# Editing an antibody against a SelB C-terminal domain protein

The starting design is an antibody Fv whose heavy chain (HC) and light chain (LC) sit on a charged, largely helical patch of a SelB C-terminal domain-containing protein from Parvimonas.

Target: MIQILKIFNTFNSNKFLIINFEDFNLDMNIEHFKELILYLISNKEVIKLDSGYMLRENYDLAVNIIKDFIIKNGSISVSDARDLLNSNRKSTMELLEFLDKEKITLRKDNERILVK

Starting design: VH: QVQLTESGPGLVAPSQSLSITCTVSGFSLTDYDVHWVRQPPGKGLEWLVVIRVEDDKYYNSALKSRLSISKDNSKSQVFLKMNSLQTDDTAMYYCARDGPKSYWGQGTTLTVSS VL: DIELTQSPATLSVTPGDSVSLSCRASQSVGERLHWYQQKSHESPRLLIKYANILESGIPSRFSGSGSGTDFTLSINSVETEDFGMYFCQQRKSNVSTFGGGTKLEIK

Co-folded model of the target and the binder:
């Protein structure tokens, strides 16, 4: 119970960053963490990306921010998304690549547009 | 604590080359982009170049033939080089982290004079 | 390249006045327009990003508006620490430009 609360607090402190086991500073081994995180993923509370995890709620919010900007401005760059999410370039690039794989966005030159 | 510090030669003769180093701390060059901006005495800001996390580089079109930028992630350093210096290259040179929160160095003065 | 034209070049005011500074782009930049303050002998400081988003730690007397080609920085009730230079910057693409600046000075 205390460890789950610490997991959610760590996600909320790193809202739009992609984070991993090392970032939680938990008092548990990695095998126990993997069981717990798989439970949270199956419960649709956490989403797995290539290098780590985000809270599903924060991922959904990031997607909405990105979509809204594209609707208003025609496209979004990595720098735009980074700045709007108060994130860094590395996490933002991975998030946008994930959205490309999910057919939410499409890369056009150095920017992204929405998939119609 | 995020910090950027420029160091350069101060005084350089015309036709020579400039090398300025930006040393960063409190963040990693594998996570954030860095750009350079200069300001001639009593004048406005002129954007020079950005180096991306992925090592892509984009230059001010008017200065592109004279500028180069590189970085060493392990040393937390970004390097700016400018060739064929003239007196109108005299300026304060800043390095800055390019978003989301903007951090600037204090700048280093370059004087180009014979 | 996108040219940014700031006006006026100099604005002389008394503390307590409210002011507006203009930035005009030669082509649309959407909302990709940012405002910086630079006090004498200091590095530039970001005030407003994406036309109207106030940067953390910036007093609420600063606000921004506009989109496309016409942008305004507003300062309600100028304080003595607000005097200095103000620059707009566009980041529509990978190459950026700054405006020529507006000097805000005491009357």

All structures and binding effects here are computed estimates, untested by experiment. Residues are numbered sequentially along each chain.

HC D33, E54 and D98 form salt bridges with a basic region around target R82 and R89. On the acidic side, LC R32 and Y50 meet target D80, and LC R91 pairs with target D83. Each mutant is built on and compared with the best design so far, called the baseline.

## LC R to Q at position 32

Hypothetically, would glutamine here leave the antibody a weaker binder or a stronger one? Weaker, the prediction says. LC R32 forms a salt bridge with target D80 and hydrogen-bonds to the backbone of target S75. Glutamine hydrogen-bonds to D80 and rests against target F69, which apparently cannot replace arginine's charge and reach.

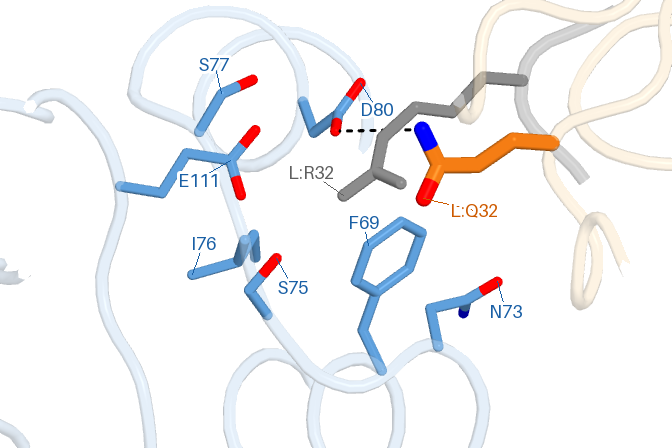
LC R to Q at position 32, with the old side chain gray, the new one orange, and target residues including S75 and D80 blue. In every panel, a dashed line is a polar contact in that particular model; the discussion ignores those that don't recur across predictions.

## HC T to V at position 30, Y to F at 32, D to Y at 33; LC R to Q at 32

Which way does affinity move with these edits? Sharply downward, as modelled. No reliable pose emerges. The edits remove the charges pairing HC D33 with target R82 and R89, and LC R32 with target D80, but the blame cannot be apportioned.

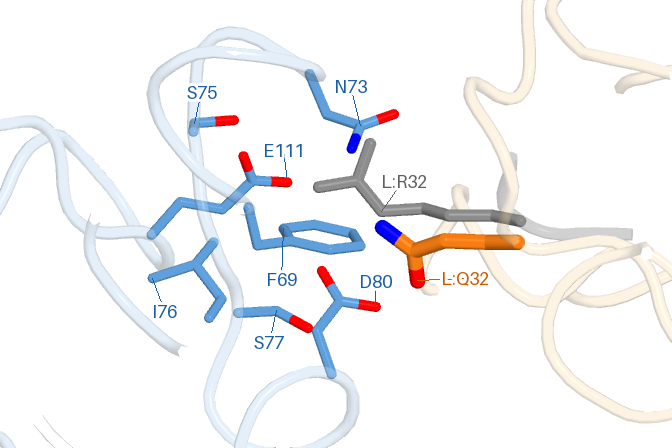
LC R to Q at position 32, overlaid on the earlier pose near target S75 and D80.

## LC Y to R at position 50

Does this mutant bind more tightly or more loosely? Neither, by prediction. LC Y50 lies against target F69, D80 and D83 and hydrogen-bonds to D80. Arginine instead bonds to the D83 backbone, and its charge may offset the lost packing in this acidic area. Tyrosine stays.

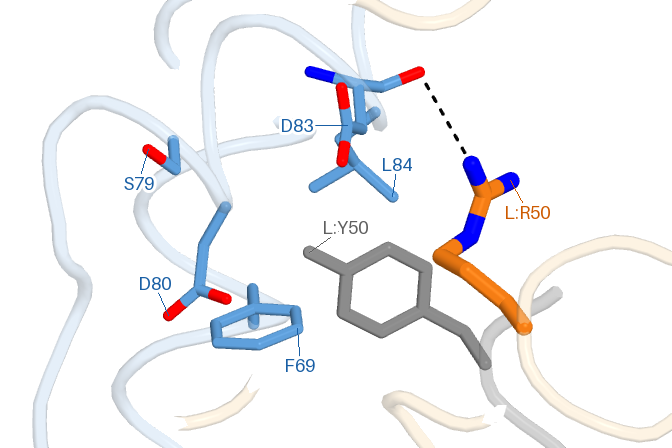
LC Y to R at position 50, beside target F69, D80 and D83.

## HC Y to F at position 32, P to M at 100; LC G to V at 30, Y to W at 50

What happens to complex formation? It is predicted to be strongly disfavoured. In the baseline, HC P100 fits against target R82, N86 and S87, and LC Y50 bonds to target D80. Larger replacements might crowd these spots, but there is no dependable pose to check.

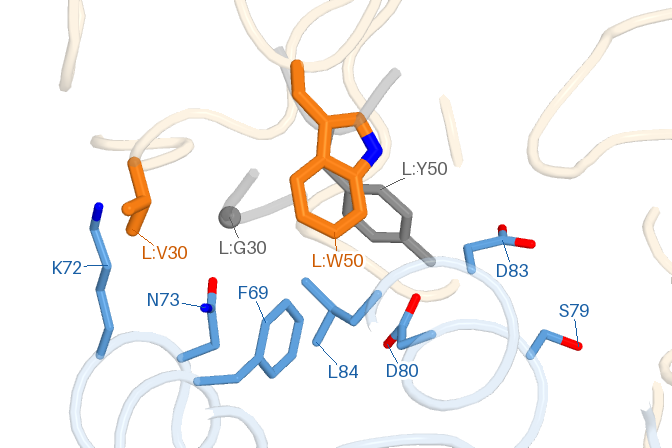
LC Y to W at position 50 and G to V at 30, near target F69, N73 and D80.

## HC P to Y at position 100

What would you expect from this edit? Expect roughly unchanged binding. Of proline's contacts with target R82, N86 and S87, tyrosine retains only N86. New contacts from LC K49 to the target D83 backbone and LC Y50 to target L84 may compensate. Proline stays.

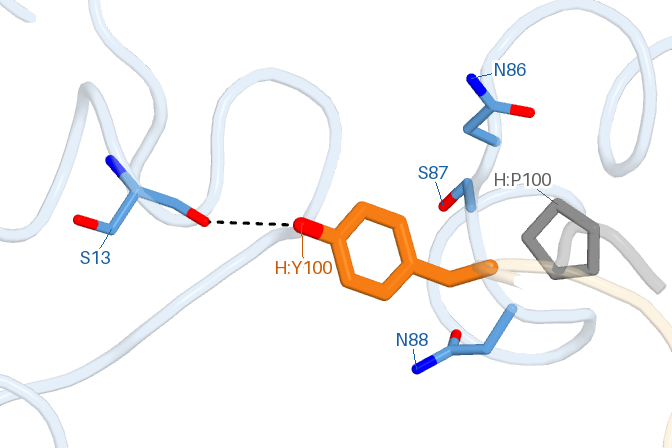
HC P to Y at position 100 near target N86, with the old binder overlaid on the new pose.

## HC E to R at position 54, P to F at 100; LC G to N at 30, E to R at 31

Would these edits help or hurt binding? They are predicted to hurt badly. HC E54 and LC E31 pair with target R89 and K72 respectively, so reversing their charges plausibly causes repulsion. The mutant's pose is too uncertain to confirm this.

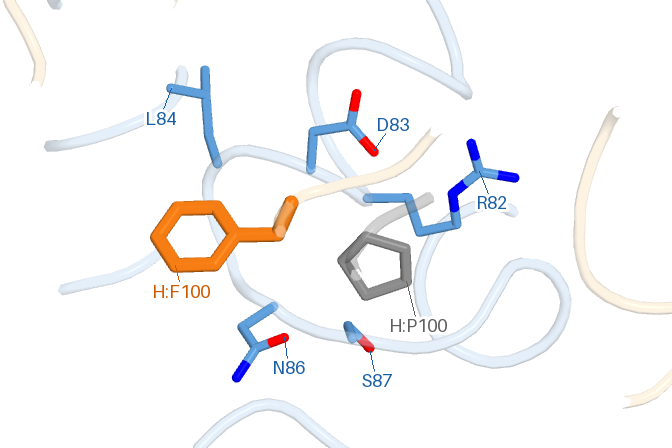
HC P to F at position 100, near target R82, N86 and S87.

## HC Y to F at position 58

Where does affinity go with this edit? Computed affinity stays put. HC Y58 only grazes target N110, and phenylalanine makes no lasting contact, so the hydroxyl seems dispensable. The baseline stands.

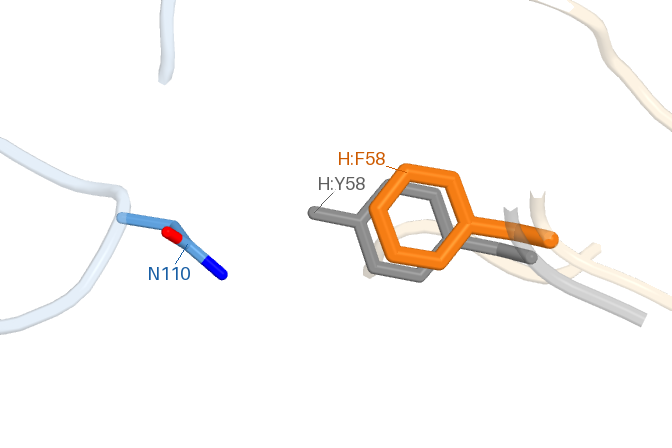
HC Y to F at position 58, near target N110.

## LC R to K at position 32

Is binding tighter or looser with lysine? Looser, in the model. Lysine keeps the salt bridge to target D80 and adds one to target E111, but loses the bond to the target S75 backbone. Glutamine loses it too, suggesting that arginine's branched, hydrogen-bonding tip matters beyond its charge.

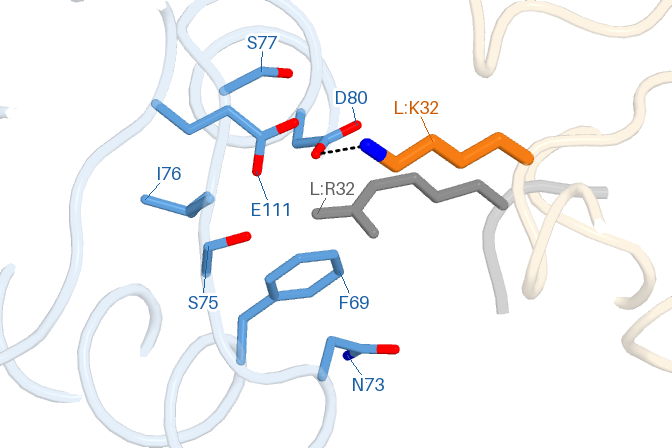
LC R to K at position 32, near target S75, D80 and E111.

## HC D to E at position 31

How does this edit affect complex formation? It is predicted to be favoured, and this mutant becomes the baseline. HC D31 touches target N88 and shares a backbone hydrogen bond with target R89, whereas glutamate merely brushes R89. Meanwhile LC K49 gains a bond to the target D83 backbone and LC Y50 reaches target L84. The benefit may come from the antibody settling differently.

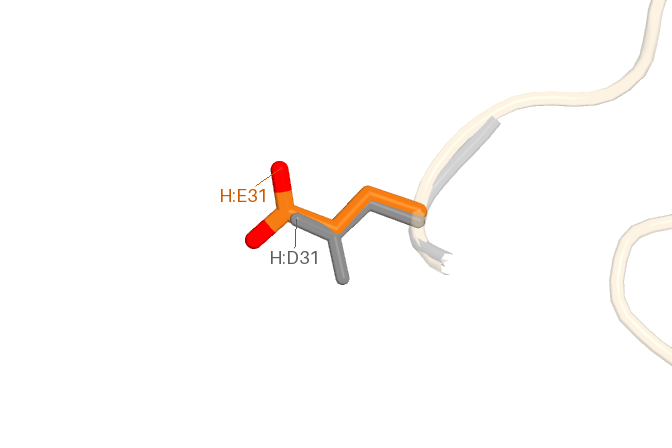
HC D to E at position 31, with the old binder overlaid on the new pose.

## HC D to N at position 33, Y to W at 58; LC R to Y at 32, Y to F at 50

What should we expect from this combination? Much weaker binding is predicted. The mutant has no trustworthy pose. Both HC positions hardly touch the target in the baseline, while the LC edits remove a charge and a hydroxyl that hold target D80, a plausible but unisolated cause.

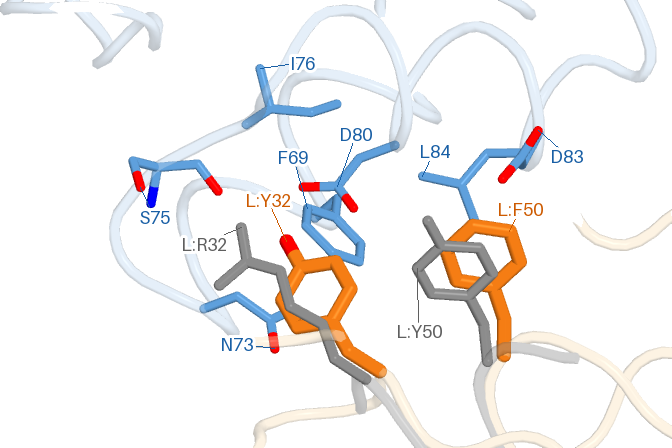
LC Y to F at position 50 and R to Y at 32, overlaid on the earlier pose near target F69 and D80.

## LC E to T at position 31

Would threonine make a better or worse binder? Better, by prediction, and it is carried forward. Both residues hydrogen-bond to target N73 through backbone and side chain, so the contacts leave the gain unexplained. A short, neutral side chain may simply be cheaper to hold in place.

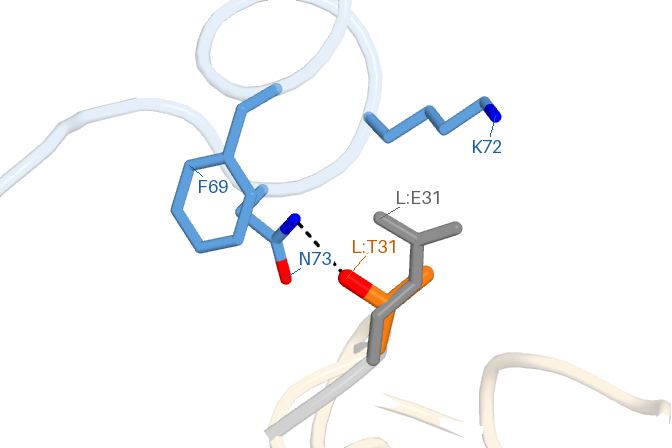
LC E to T at position 31, beside target K72 and N73.

## LC S to V at position 96

Does affinity rise or fall? It is predicted to hold level. Neither residue makes a persistent contact with the target, and the baseline keeps serine.

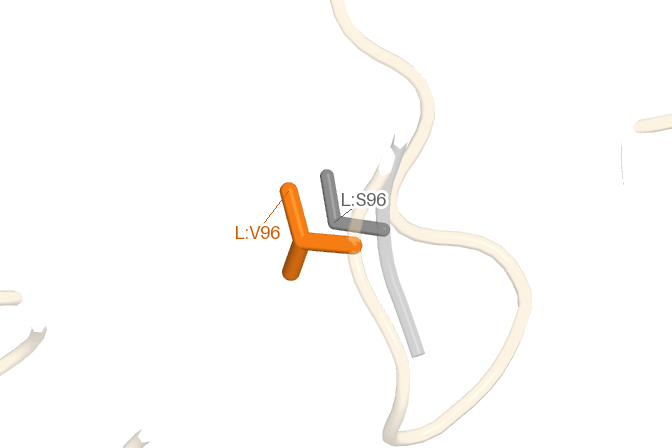
LC S to V at position 96, with no target residue close enough to show.

## HC Y to L at position 32, D to E at 98, G to Q at 99, P to G at 100

Does this mutant hold on more tightly or more loosely? Far more loosely, as computed. HC D98's salt bridge to target R82 disappears, as do proline's packing and LC K49's bonds to target D83 and N86. New bonds from HC Q99 to target S79 and HC G100 to target D83 apparently fall short. Glycine may also loosen the loop.

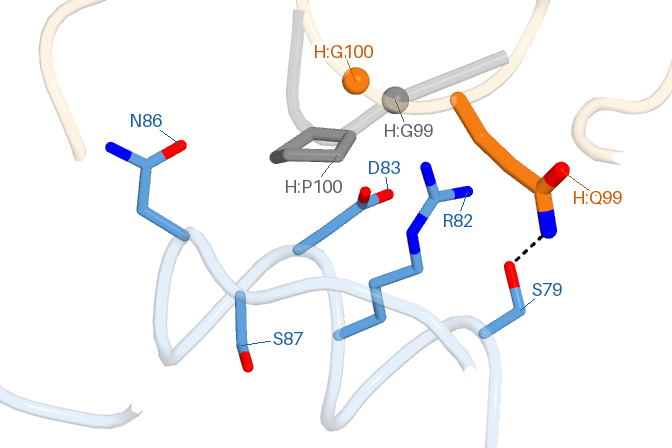
HC P to G at position 100 and G to Q at 99, near target S79, R82 and D83.

## HC Y to K at position 32

What does lysine do to complex formation? The model disfavours it. Tyrosine lightly touches target R82, while lysine finds no stable partner. So little contact is lost that positive charge near R82 seems the likelier problem.

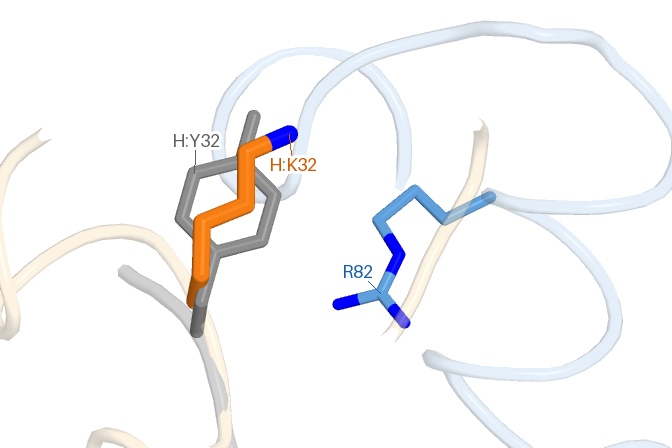
HC Y to K at position 32, near target R82.

## HC Y to D at position 32, E to D at 54, D to K at 56; LC T to E at 31

What would you expect here? Expect weaker binding. HC D32 gains a salt bridge to target R82, but the shorter HC D54 loses the one to target R89, and HC K56 only skims target N110. The LC edit also undoes an earlier gain, so several causes are possible.

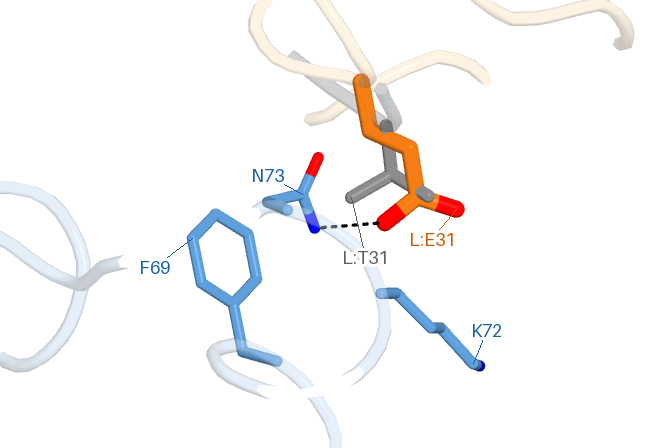
LC T to E at position 31, beside target K72 and N73.

## HC P to Q at position 100

Would glutamine improve or worsen binding? It is predicted to worsen it. Glutamine keeps contact with target N86 and adds hydrogen bonds to target D83 and S87, but gives up proline's packing against target R82. Those bonds may not repay the cost of shedding water and ordering a flexible side chain.

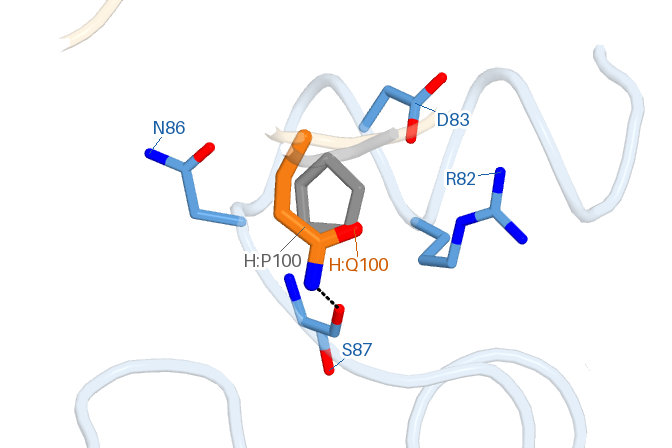
HC P to Q at position 100, near target R82, D83, N86 and S87.

## HC D to Y at position 33, S to D at 102; LC E to L at 55, S to V at 96

Which direction does affinity take? Upward, by prediction, and all these edits join the baseline. HC D33 grazes target S79, while tyrosine grazes both S79 and target R89. The other edited positions make no lasting target contact before or after. Packing against target D83 passes from LC Y50 to HC P100, but these small shifts do not explain the gain.

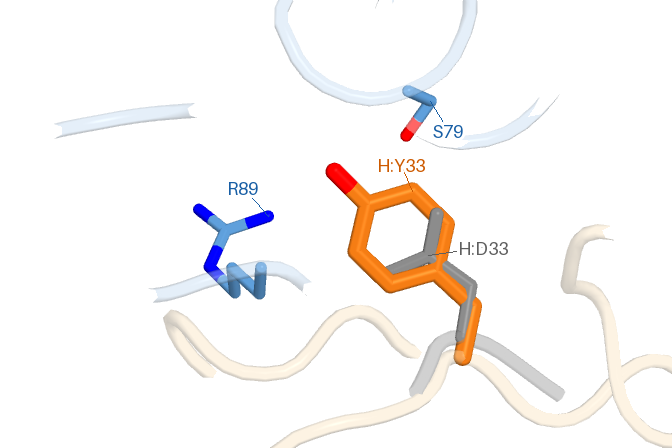
HC D to Y at position 33, near target S79 and R89.

## HC Y to D at position 33

Is binding tighter or looser with aspartate restored? Far looser, in the model, so tyrosine stays. Aspartate replaces light contacts with salt bridges to target R82 and R89, while LC K49 loses its bond to target N86. This isolates HC Y33 as important in this background, although the contacts hardly say why. Burying the charge may cost more than the bridges return.

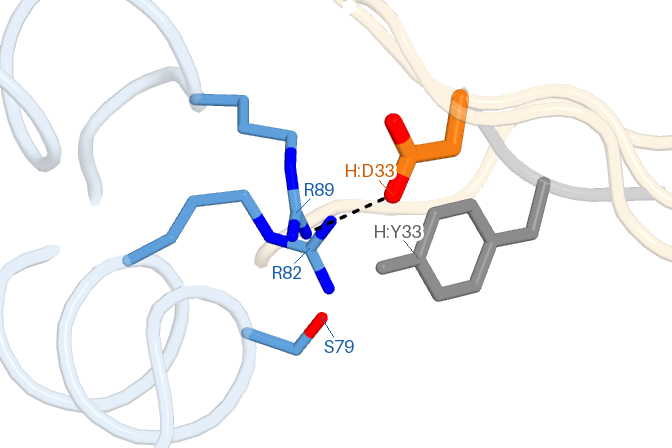
HC Y to D at position 33, near target S79, R82 and R89.

## What this target wants

The best design carries HC E31, Y33 and D102 with LC T31, L55 and V96. It has a confidently modelled interface and is predicted to bind far better than the start.

Final design: VH: QVQLTESGPGLVAPSQSLSITCTVSGFSLTEYYVHWVRQPPGKGLEWLVVIRVEDDKYYNSALKSRLSISKDNSKSQVFLKMNSLQTDDTAMYYCARDGPKDYWGQGTTLTVSS VL: DIELTQSPATLSVTPGDSVSLSCRASQSVGTRLHWYQQKSHESPRLLIKYANILLSGIPSRFSGSGSGTDFTLSINSVETEDFGMYFCQQRKSNVVTFGGGTKLEIK

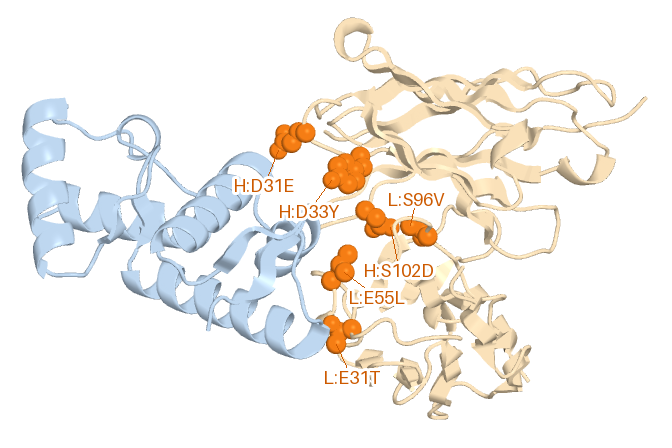
The final complex, with the target pale blue, the binder pale orange and the changed side chains as orange spheres.

On the target's basic side, the predictions favor acids with suitable reach: HC E54 for target R89 and HC D98 for target R82, with HC V53 and P100 packing alongside. They also prefer glutamate at HC 31 and, in the final background, tyrosine at HC 33, despite little direct contact.

Around target D80 and F69, they favor LC R32, which combines salt bridges with a bond to the target S75 backbone. LC Y50 packs here too, though arginine is tolerated in its place. Small, polar LC T31 suits target N73, and LC K49 bonds to target D83 and N86.

The predictions argue against replacing LC R32, putting lysine at HC 32 or glutamine at HC 100, and changing several contacting residues at once. They also caution against trusting an added salt bridge, since several mutants gain one and still fare worse.